# Reading an Interface Through Its Substitutions: A Nanobody on the OCT Domain of Rice OBGC1

The target is the OCT domain of OBGC1, a probable chloroplast GTP-binding protein from rice (*Oryza sativa* subsp. *japonica*). The binder is a nanobody, a single antibody domain that meets its partner mainly through three variable loops, CDR1 to CDR3. Structures and outcomes alike were computed, not measured: each effect on binding is a judgement drawn from how a structure prediction model rated the interface.

Target sequence: ERRAPMNEFEIFHDKGTNTWNVVGAGIERFVQMTNWQYSESLKRFQHALEACGVNKTLIKRGVKEGDTVVVGEMEMVWTD

Starting nanobody sequence: QVQLVESGGGSVQAGGSLRLSCAASGSTFSIDNMGWYRQAPGKQRELVAAIESDGSTDYADFVKGRFTISRDNAKNTVYLQMNSLKPEDTAVYYCKAVYIDRDSPLGEILYWGQGTQVTVSS

Backbone model:
Amino acid sequence: ERRAPMNEFEIFHDKGTNTWNVVGAGIERFVQMTNWQYSESLKRFQHALEACGVNKTLIKRGVKEGDTVVVGEMEMVWTD
Amino acid sequence: QVQLVESGGGSVQAGGSLRLSCAASGSTFSIDNMGWYRQAPGKQRELVAAIESDGSTDYADFVKGRFTISRDNAKNTVYLQMNSLKPEDTAVYYCKAVYIDRDSPLGEILYWGQGTQVTVSS
Repeated sequence: ERRAPMNEFEIFHDKGTNTWNVVGAGIERFVQMTNWQYSESLKRFQHALEACGVNKTLIKRGVKEGDTVVVGEMEMVWTD
Repeated sequence: QVQLVESGGGSVQAGGSLRLSCAASGSTFSIDNMGWYRQAPGKQRELVAAIESDGSTDYADFVKGRFTISRDNAKNTVYLQMNSLKPEDTAVYYCKAVYIDRDSPLGEILYWGQGTQVTVSS
């Protein structure tokens, strides 16, 4: 019954498609609970990913400008 | 929730025309870029055409001259006029919308529609 924290995630890189898949139950729950129709909610989501270490991990793993990053059901592009 | 709903697909004989529409609903913010992608069975999804909010367009080399993309910003709707259709154009066509946040390194948020089937018979 313990809910996973957002900082418990794994990142999988598909070099063939230049896609980084960020997987974590806490992150996916955040995505499901977010009201995506508002730009302020999008900004909070992006801040939360940075705060829980996703951005730093992507940088360490070698993410490049233009790479696709998938977080839960959300698809984003790294624009460095 | 932001939803992209495609319409206008169907079956047509080679040489025919179809007009696809895609409306983005459920957002309180403007969509920066919209476009169309397609995917045939066993193939990767590929760009067909894209259009920015200022009207700037980009077409894949294989479809230039036959397809025209346009948008209605007031309705957050993108259109694809497809003329001179070939059997090779048979695919599921997906609408894409892009929100751009210039304050984040994850600066583009992508939204996809469910797809609409286009079938071109010889």

Residues are numbered sequentially along each chain, not by an antibody scheme.

In the starting pose, the nanobody's CDR3 lay along a target strand running from M74 to W78. Much of the contact there was backbone to backbone: P105 paired with target T79, G107 and E108 with V77, and L110 with E75. Between these anchors, L106 reached a hydrophobic patch formed by V69, M76 and W78, while I109 packed against L42 and M76. Earlier in the same loop, D101 and D103 formed salt bridges with K43 on a target helix. CDR1 covered the neighboring turn, where T28 hydrogen-bonded to Q37 and F29 rested on Q37, Y38, S39 and L42. The framework helped at the edges, with Q1 against W36 and W112 hydrogen-bonded to E75.

This design was the first baseline. Each variant was compared with the baseline of its moment, and its swaps were kept only if it was predicted to do better.

## 1. T28V and L110F

In our computational screen, the pair T28V and L110F was predicted to weaken binding greatly. In the baseline, T28 in CDR1 hydrogen-bonded to Q37 through both backbone and side chain and touched Y38; L110 in CDR3 paired with E75 and packed on E75 and V77. The variant could not be placed reliably on the target, so no new contacts can be read. Valine has no hydroxyl to replace threonine's side-chain hydrogen bond, which may have contributed, but the two swaps were not separated. The baseline stayed as it was.

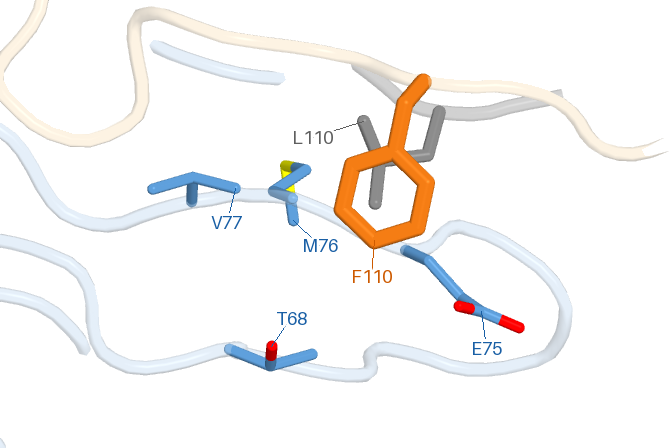
L110F in close-up, with the old side chain in gray, the new one in orange and target residues T68, E75, M76 and V77 in blue. Each close-up shows one of several predicted models, with close polar atoms joined by dashes; the description keeps to bonds found in a majority of the models.

## 2. L106I and Y111N

Two changes were made to the binder, L106I and Y111N, and the predicted outcome for binding was a large decline. L106 sat on V69, M76 and W78 while its backbone hydrogen-bonded to Q46; Y111, also in CDR3, only grazed W36, L42 and M74. No dependable pose emerged for the variant. Isoleucine is as greasy as leucine but differently shaped, so fit may matter at 106 as well as hydrophobicity. That remains a guess, since Y111N changed too. The baseline was retained.

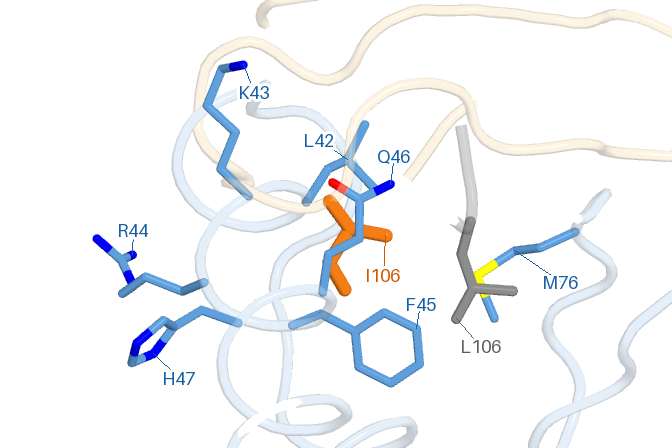
L106I, laid onto the earlier design's pose, near target residues L42, K43, Q46 and M76.

## 3. L110Y and Y111N

Seemingly, the predicted affinity of the L110Y and Y111N variant was lower than the baseline's. Y110 kept the backbone pairing with E75 and the packing on E75 and V77, and even added a hydrogen bond to E75. N111, however, had no lasting contact with the target. Elsewhere, F29 lost its packing on Q37 and Y38, and W112 lost its hydrogen bond to E75. Asparagine is smaller and more polar than tyrosine, which may have loosened this edge of the interface, though the pair cannot be untangled. Neither swap was kept.

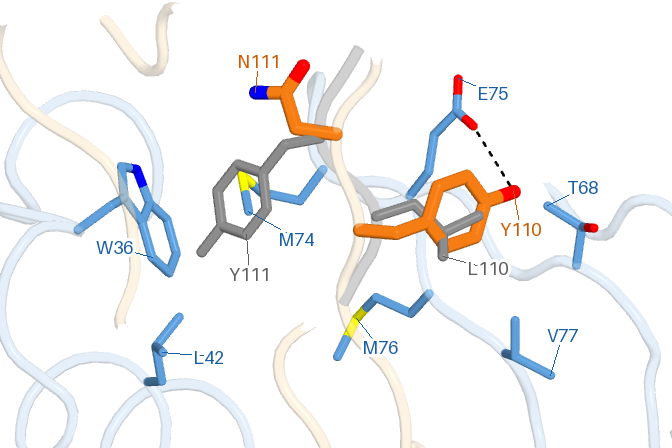
L110Y and Y111N beside target residues W36, L42, M74, E75 and V77.

## 4. S104A and L106R

Taken together, S104A and L106R appeared to disfavor binding in the prediction. S104 had packed on Q46, with its backbone hydrogen-bonded to T79, and L106 had occupied the patch of V69, M76 and W78. The model gave no trustworthy placement for the variant, so the fate of those contacts is unknown. The likelier burden is L106R, which would bring a positive charge to a hydrophobic surface, but S104A was not tested apart from it. The baseline did not change.

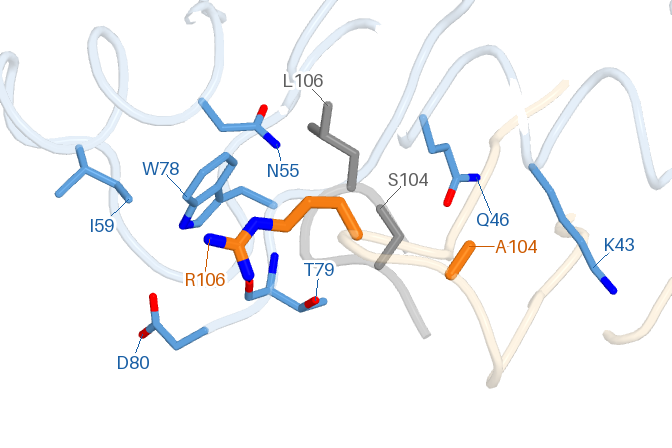
S104A and L106R, with target residues Q46, N55, W78, T79 and D80.

## 5. D103E and L106D

If D103E and L106D were made together, binding of this nanobody to the target would probably be badly compromised. D103 formed a salt bridge with K43, and glutamate would keep that negative charge on a longer side chain. L106D is the more drastic swap, replacing a greasy residue with a charged one opposite V69, M76 and W78. The mismatch in polarity is a plausible reason for the predicted loss, although the variant's pose was too uncertain to show it. The baseline carried on unaltered.

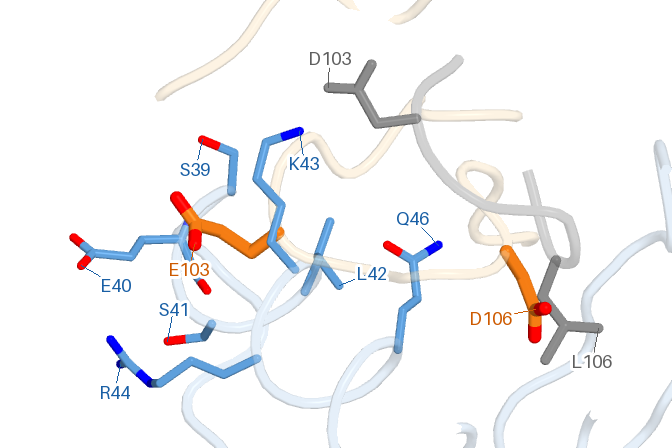
D103E and L106D, laid onto the earlier design's pose, near target residues L42, K43 and Q46.

## 6. G107V

In our computational screen, G107V was predicted to weaken binding greatly. G107 lies in the middle of CDR3, where its backbone paired with that of V77 on the target strand. Having no side chain, it asked for almost no room. Valine adds a branched one, and the predicted pose became unreliable. The added bulk may need space that this arrangement does not offer, though no new contact could confirm it. As this swap was made alone, the predicted loss belongs to it. Glycine remained in the baseline.

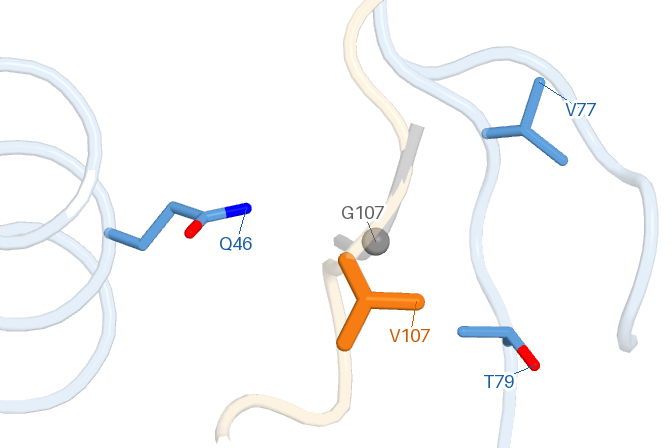
G107V near target residues Q46, V77 and T79.

## 7. S104D and P105A

Two changes were made to the binder, S104D and P105A, and the outcome for binding was predicted to be a large decline. S104 packed on Q46 and its backbone hydrogen-bonded to T79; next to it, P105 covered W78 and D80 while pairing with the backbone of T79. The variant's pose could not be trusted. Alanine offers less surface than proline to the broad side chain of W78, which may account for part of the loss, while S104D's share is unknown. Both original residues stayed.

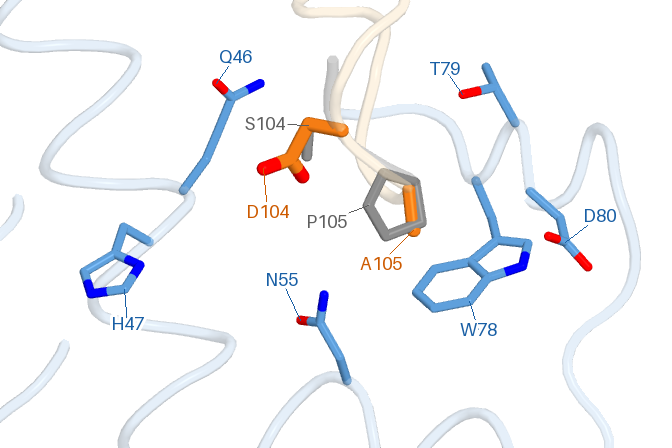
S104D and P105A near target residues Q46, W78, T79 and D80.

## 8. G26T

Seemingly, the G26T variant's predicted affinity for the target was about the same as the baseline's. G26, at the start of CDR1, made only marginal contact with Q37, and T26 made no stable contact at all. Nearby, framework residue V2 came to pack on Q37. With so little at stake at position 26, a small polar side chain probably had little to disturb. A tie did not displace the baseline, so the swap was not carried forward.

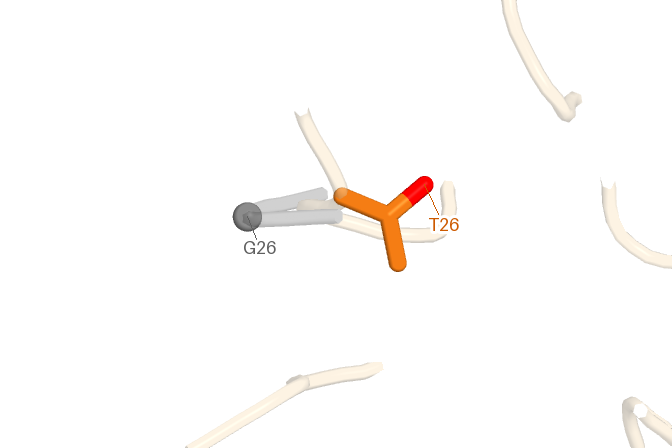
G26T in CDR1, where no target residue is close enough to be drawn.

## 9. G107V and E108I

Taken together, G107V and E108I appeared to be roughly binding-neutral in the prediction. V107 preserved the backbone pairing with V77. I108 gave up E108's pairing with V77 and its packing on V77 and T79, and instead packed on L42, Q46, M74 and M76. The whole pose shifted: Y99 gained contact with S39, K43 and Q46, while T28 lost its hydrogen bonds to Q37 and its packing on Y38. New hydrophobic contact from isoleucine may have offset the losses in CDR1. The baseline, still with G107 and E108, was kept.

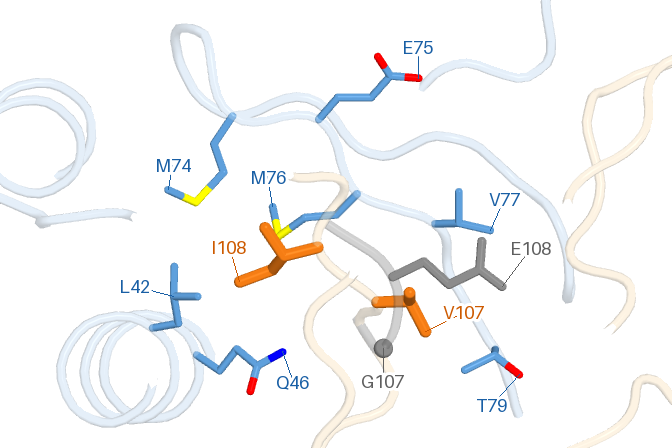
G107V and E108I among target residues L42, Q46, M74, M76 and V77.

## 10. L106T and E108Y

If L106T and E108Y were made together, binding would probably be badly compromised. L106 supplied the loop's main hydrophobic contact with V69, M76 and W78, and E108 paired with V77 while packing on V77 and T79. No reliable pose was found for the variant. Threonine is smaller and more polar than leucine, so it would probably fill the hydrophobic patch less well; what E108Y added to the predicted loss cannot be said. The baseline kept both of its residues.

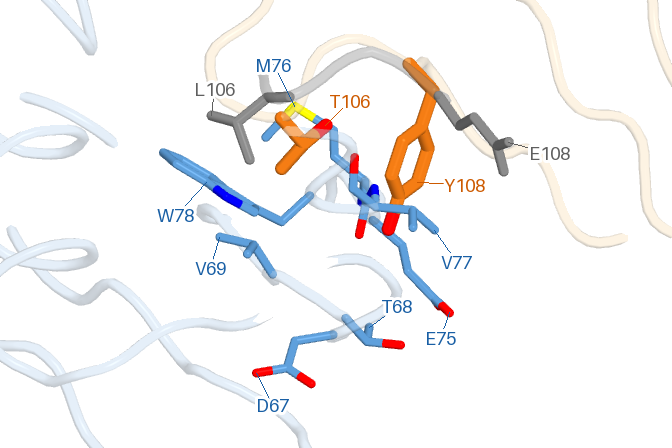
L106T and E108Y, laid onto the earlier design's pose, near target residues V69, E75, M76, V77 and W78.

## 11. G107F and L110Y

In our computational screen, the pair G107F and L110Y was predicted to weaken binding greatly. G107 and L110 both paired through their backbones with the target strand, at V77 and E75 respectively, and L110 also packed on both residues. The variant had no dependable pose. Phenylalanine puts a large aromatic ring where glycine had nothing, and crowding is a reasonable suspicion, but L110Y came with it and the contacts cannot settle the matter. The baseline was unchanged.

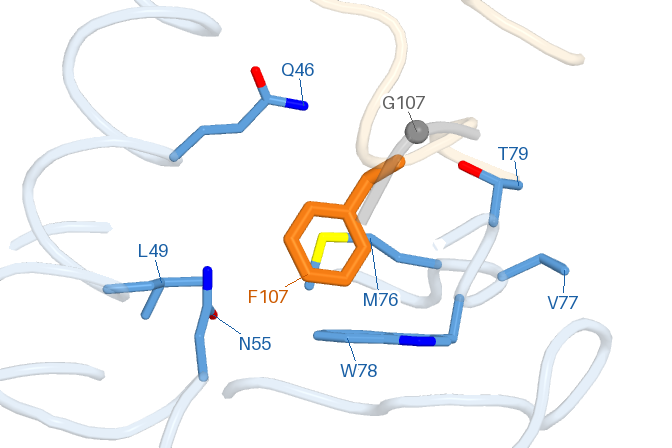
G107F near target residues Q46, L49, M76, V77 and T79.

## 12. P105R and G107S

Two changes were made to the binder, P105R and G107S, and the predicted outcome for binding was an improvement. R105 kept P105's packing on W78 and D80 and its pairing with T79, and its side chain added a hydrogen bond to the backbone of T79. S107 kept the pairing with V77 and gained a hydrogen bond to T79. There were costs: D103 lost its salt bridge with K43, and E108 its packing on T79. The likely benefit is that both new side chains can hydrogen-bond, which those of proline and glycine cannot. Their shares were not separated, and both swaps entered the new baseline.

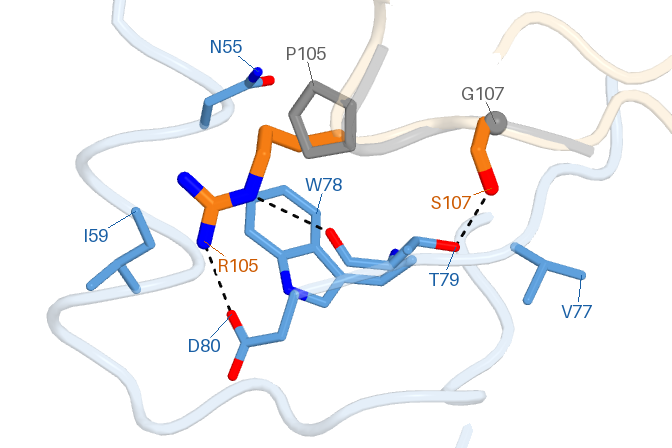
P105R and G107S near target residues V77, W78, T79 and D80.

## 13. E108I and I109P

Seemingly, the predicted affinity of the E108I and I109P variant was far lower than that of the new baseline. E108 paired with V77 and packed on it, and I109 packed on L42 and M76. The model could not settle the variant on the target. Proline is smaller than isoleucine and makes the chain more rigid, which may suit poorly a position flanked by two residues that pair with the target strand. E108I may also have contributed. The baseline kept E108 and I109.

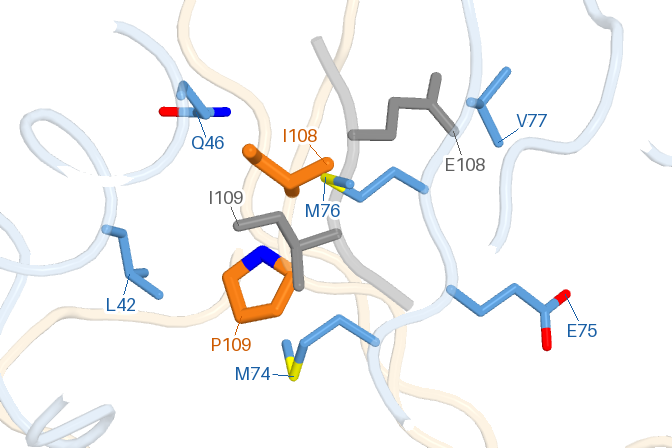
E108I and I109P, laid onto the earlier design's pose, near target residues L42, M74, M76 and V77.

## 14. D101E and L106I

Taken together, D101E and L106I appeared to disfavor binding strongly in the prediction. Here the contacts were readable. E101 held the salt bridge with K43 and the packing on Q46, and also packed on K43. I106 kept its backbone hydrogen bond to Q46 and its contact with M76 and W78, but lost L49 and V69. V2 gained packing on Q37, and Y111 a hydrogen bond to the backbone of W36. The thinner hydrophobic contact at 106 may have hurt, yet it hardly explains so large a predicted loss. The baseline stood.

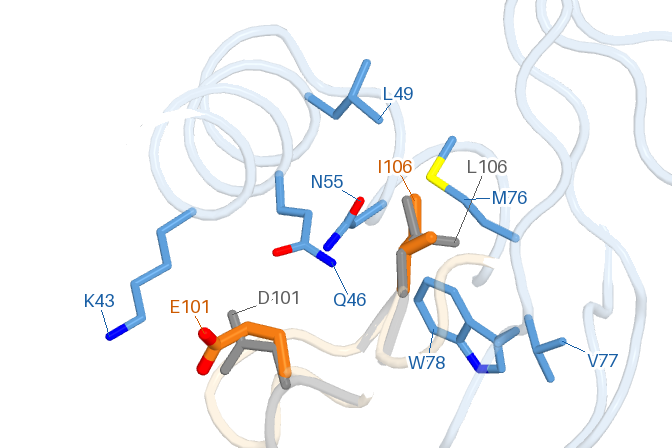
D101E and L106I near target residues K43, Q46, L49, M76 and W78.

## 15. Y99L and L106Y

If Y99L and L106Y were made together, predicted binding would probably be left about where it was. L99 kept only a faint touch on L42. Y106 lost the backbone hydrogen bond to Q46 but still covered L49, V69, M76 and W78, reached Q46 and N55, and hydrogen-bonded to N55. D101 lost its contacts with K43 and Q46; S104 exchanged packing on Q46 for a hydrogen bond to it, and S107 packed on T79. Tyrosine's large aromatic side chain may have made up for what was lost around it. Neither swap was adopted.

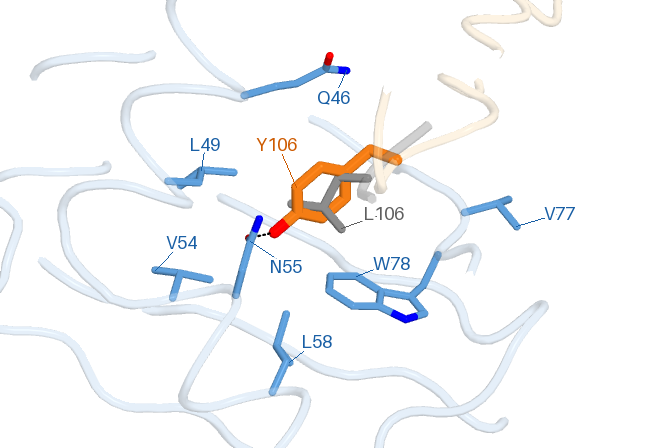
L106Y near target residues Q46, L49, N55, L58 and W78.

## 16. S107T and L110S

In our computational screen, the pair S107T and L110S was predicted to weaken binding. T107 kept every contact of S107, and added packing on T79 and a side-chain hydrogen bond to the backbone of V77. S110 still paired with E75 and packed on it, but no longer touched V77. I109 gained contact with Q46. Serine is smaller and more polar than leucine, so lost hydrophobic surface at 110 is a possible reason, though the pair leaves it unproven. The baseline kept S107 and L110.

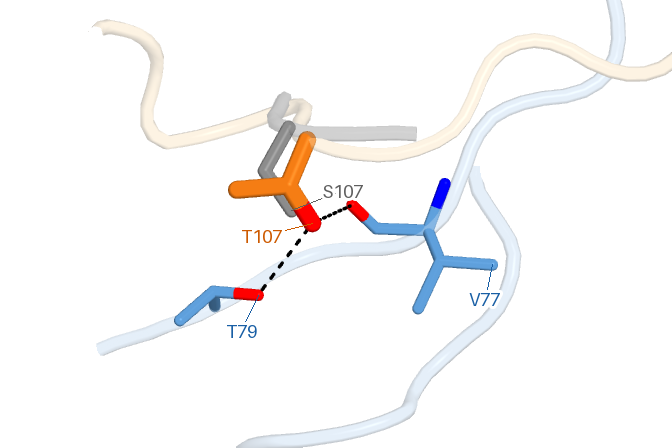
S107T near target residues V77 and T79.

## 17. D101N

A change was made to the binder, D101N, and the predicted outcome for binding was an improvement. D101 had formed a salt bridge with K43 and packed on Q46. N101 gave up the salt bridge, kept the packing and gained a hydrogen bond to Q46. Nearby, L106 came to touch L58, and I109 to touch Q46. Uncharged, polar asparagine may simply be a better match for glutamine, which is also uncharged and polar. Made alone, this swap can be credited with the predicted gain, and it joined the baseline.

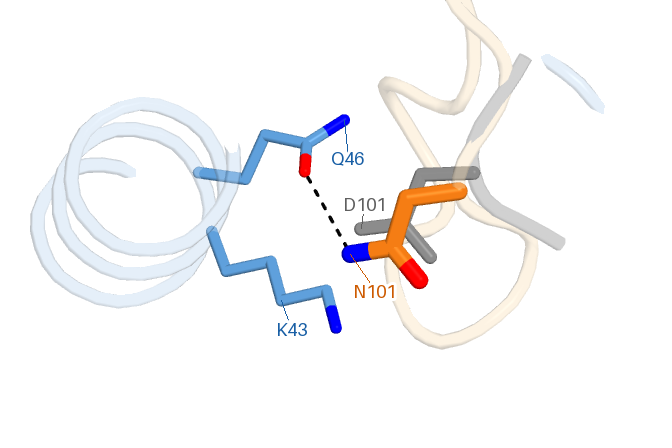
D101N near target residues K43 and Q46.

## 18. F29Y and L110V

Seemingly, the predicted affinity of the F29Y and L110V variant was higher than the baseline's. Y29 kept all of F29's packing on Q37, Y38, S39 and L42, and its side chain added a hydrogen bond to the backbone of W36. V110 kept the pairing with E75 and the packing on it, but let go of V77. V2 also came to rest on W36. The hydroxyl that tyrosine adds to the aromatic ring is the likeliest source of the gain, but the swaps were made together. Both were carried into the baseline.

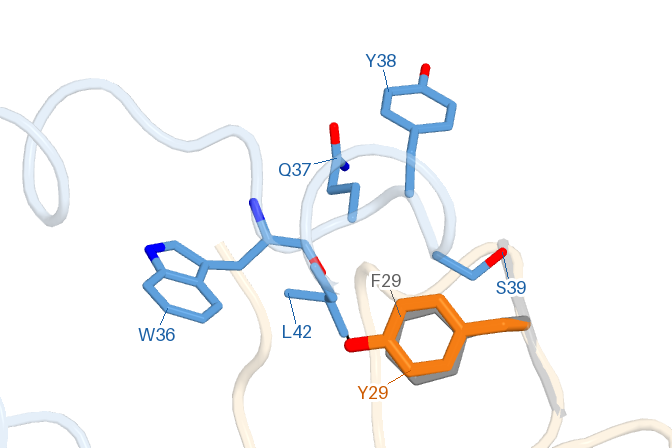
F29Y near target residues W36, Q37, Y38, S39 and L42.

## 19. G26Q and S104L

Taken together, G26Q and S104L appeared to disfavor binding in the prediction. By this stage, the backbone of G26 hydrogen-bonded to Q37. Q26 lost that bond and packed on Q37 instead. L104 kept S104's contact with Q46 and extended it to H47. More contact did not mean a better prediction: a greasy leucine beside polar glutamine and histidine may be a poor match, although G26Q could equally be responsible. The baseline kept G26 and S104.

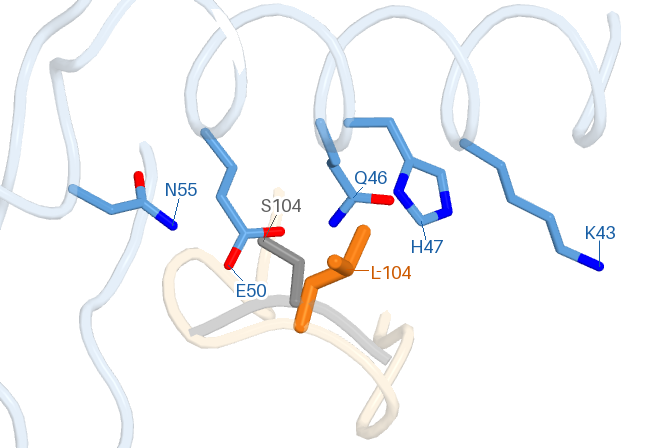
S104L near target residues K43, Q46, H47 and N55.

## The overall best

The best design overall was the variant from trial 18. It carries F29Y, D101N, P105R, G107S and L110V, and was predicted to bind far better than the starting nanobody. In its modelled pose, R105 also forms a salt bridge with D80.

Final nanobody sequence: QVQLVESGGGSVQAGGSLRLSCAASGSTYSIDNMGWYRQAPGKQRELVAAIESDGSTDYADFVKGRFTISRDNAKNTVYLQMNSLKPEDTAVYYCKAVYINRDSRLSEIVYWGQGTQVTVSS

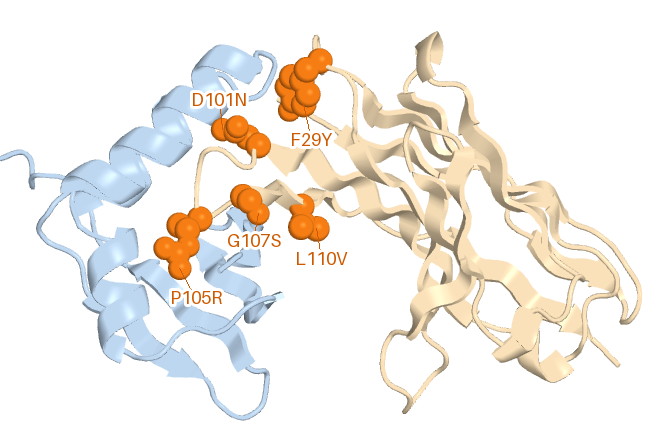
The whole final complex, with the target in pale blue, the binder in pale orange and the side chains that differ from the start as orange spheres.

## What this target wants from a binder

The predictions favor a CDR3 that pairs with the strand from M74 to W78 and sends a large hydrophobic side chain from position 106 into the patch around V69, M76 and W78. Leucine served best there. Tyrosine was tolerated alongside Y99L, while isoleucine, threonine, arginine and aspartate all appeared in losing pairs. Hydrophobic I109 supports the same surface, and proline there is best avoided, though it was tried only alongside E108I.

Position 107 favors a small residue. Serine came with a predicted gain, valine alone with a large loss, and phenylalanine with a large loss in a pair. Valine was tolerated only with E108I, in a shifted pose. At 105, arginine suits the mix of W78, T79 and D80, but its gain is shared with S107. At 110, valine was part of a winning pair, whereas serine, phenylalanine and tyrosine were all in losing ones, which leans toward a modest hydrophobic residue.

Facing Q46, N101 is the clearest single lesson: a neutral, polar side chain was predicted to do better than an acidic one, even at the cost of a salt bridge with K43. Serine at 104 is the safe choice, as alanine, aspartate and leucine all came in losing pairs.

In CDR1, the turn from W36 to S39 favors an aromatic residue at 29, probably with a hydroxyl, and T28 is worth keeping for its hydrogen bonds to Q37. Position 26 accepted threonine without apparent cost, but glutamine there was in a losing pair. Above all, the predictions warn against polar or charged groups at 106 and against bulk at 107.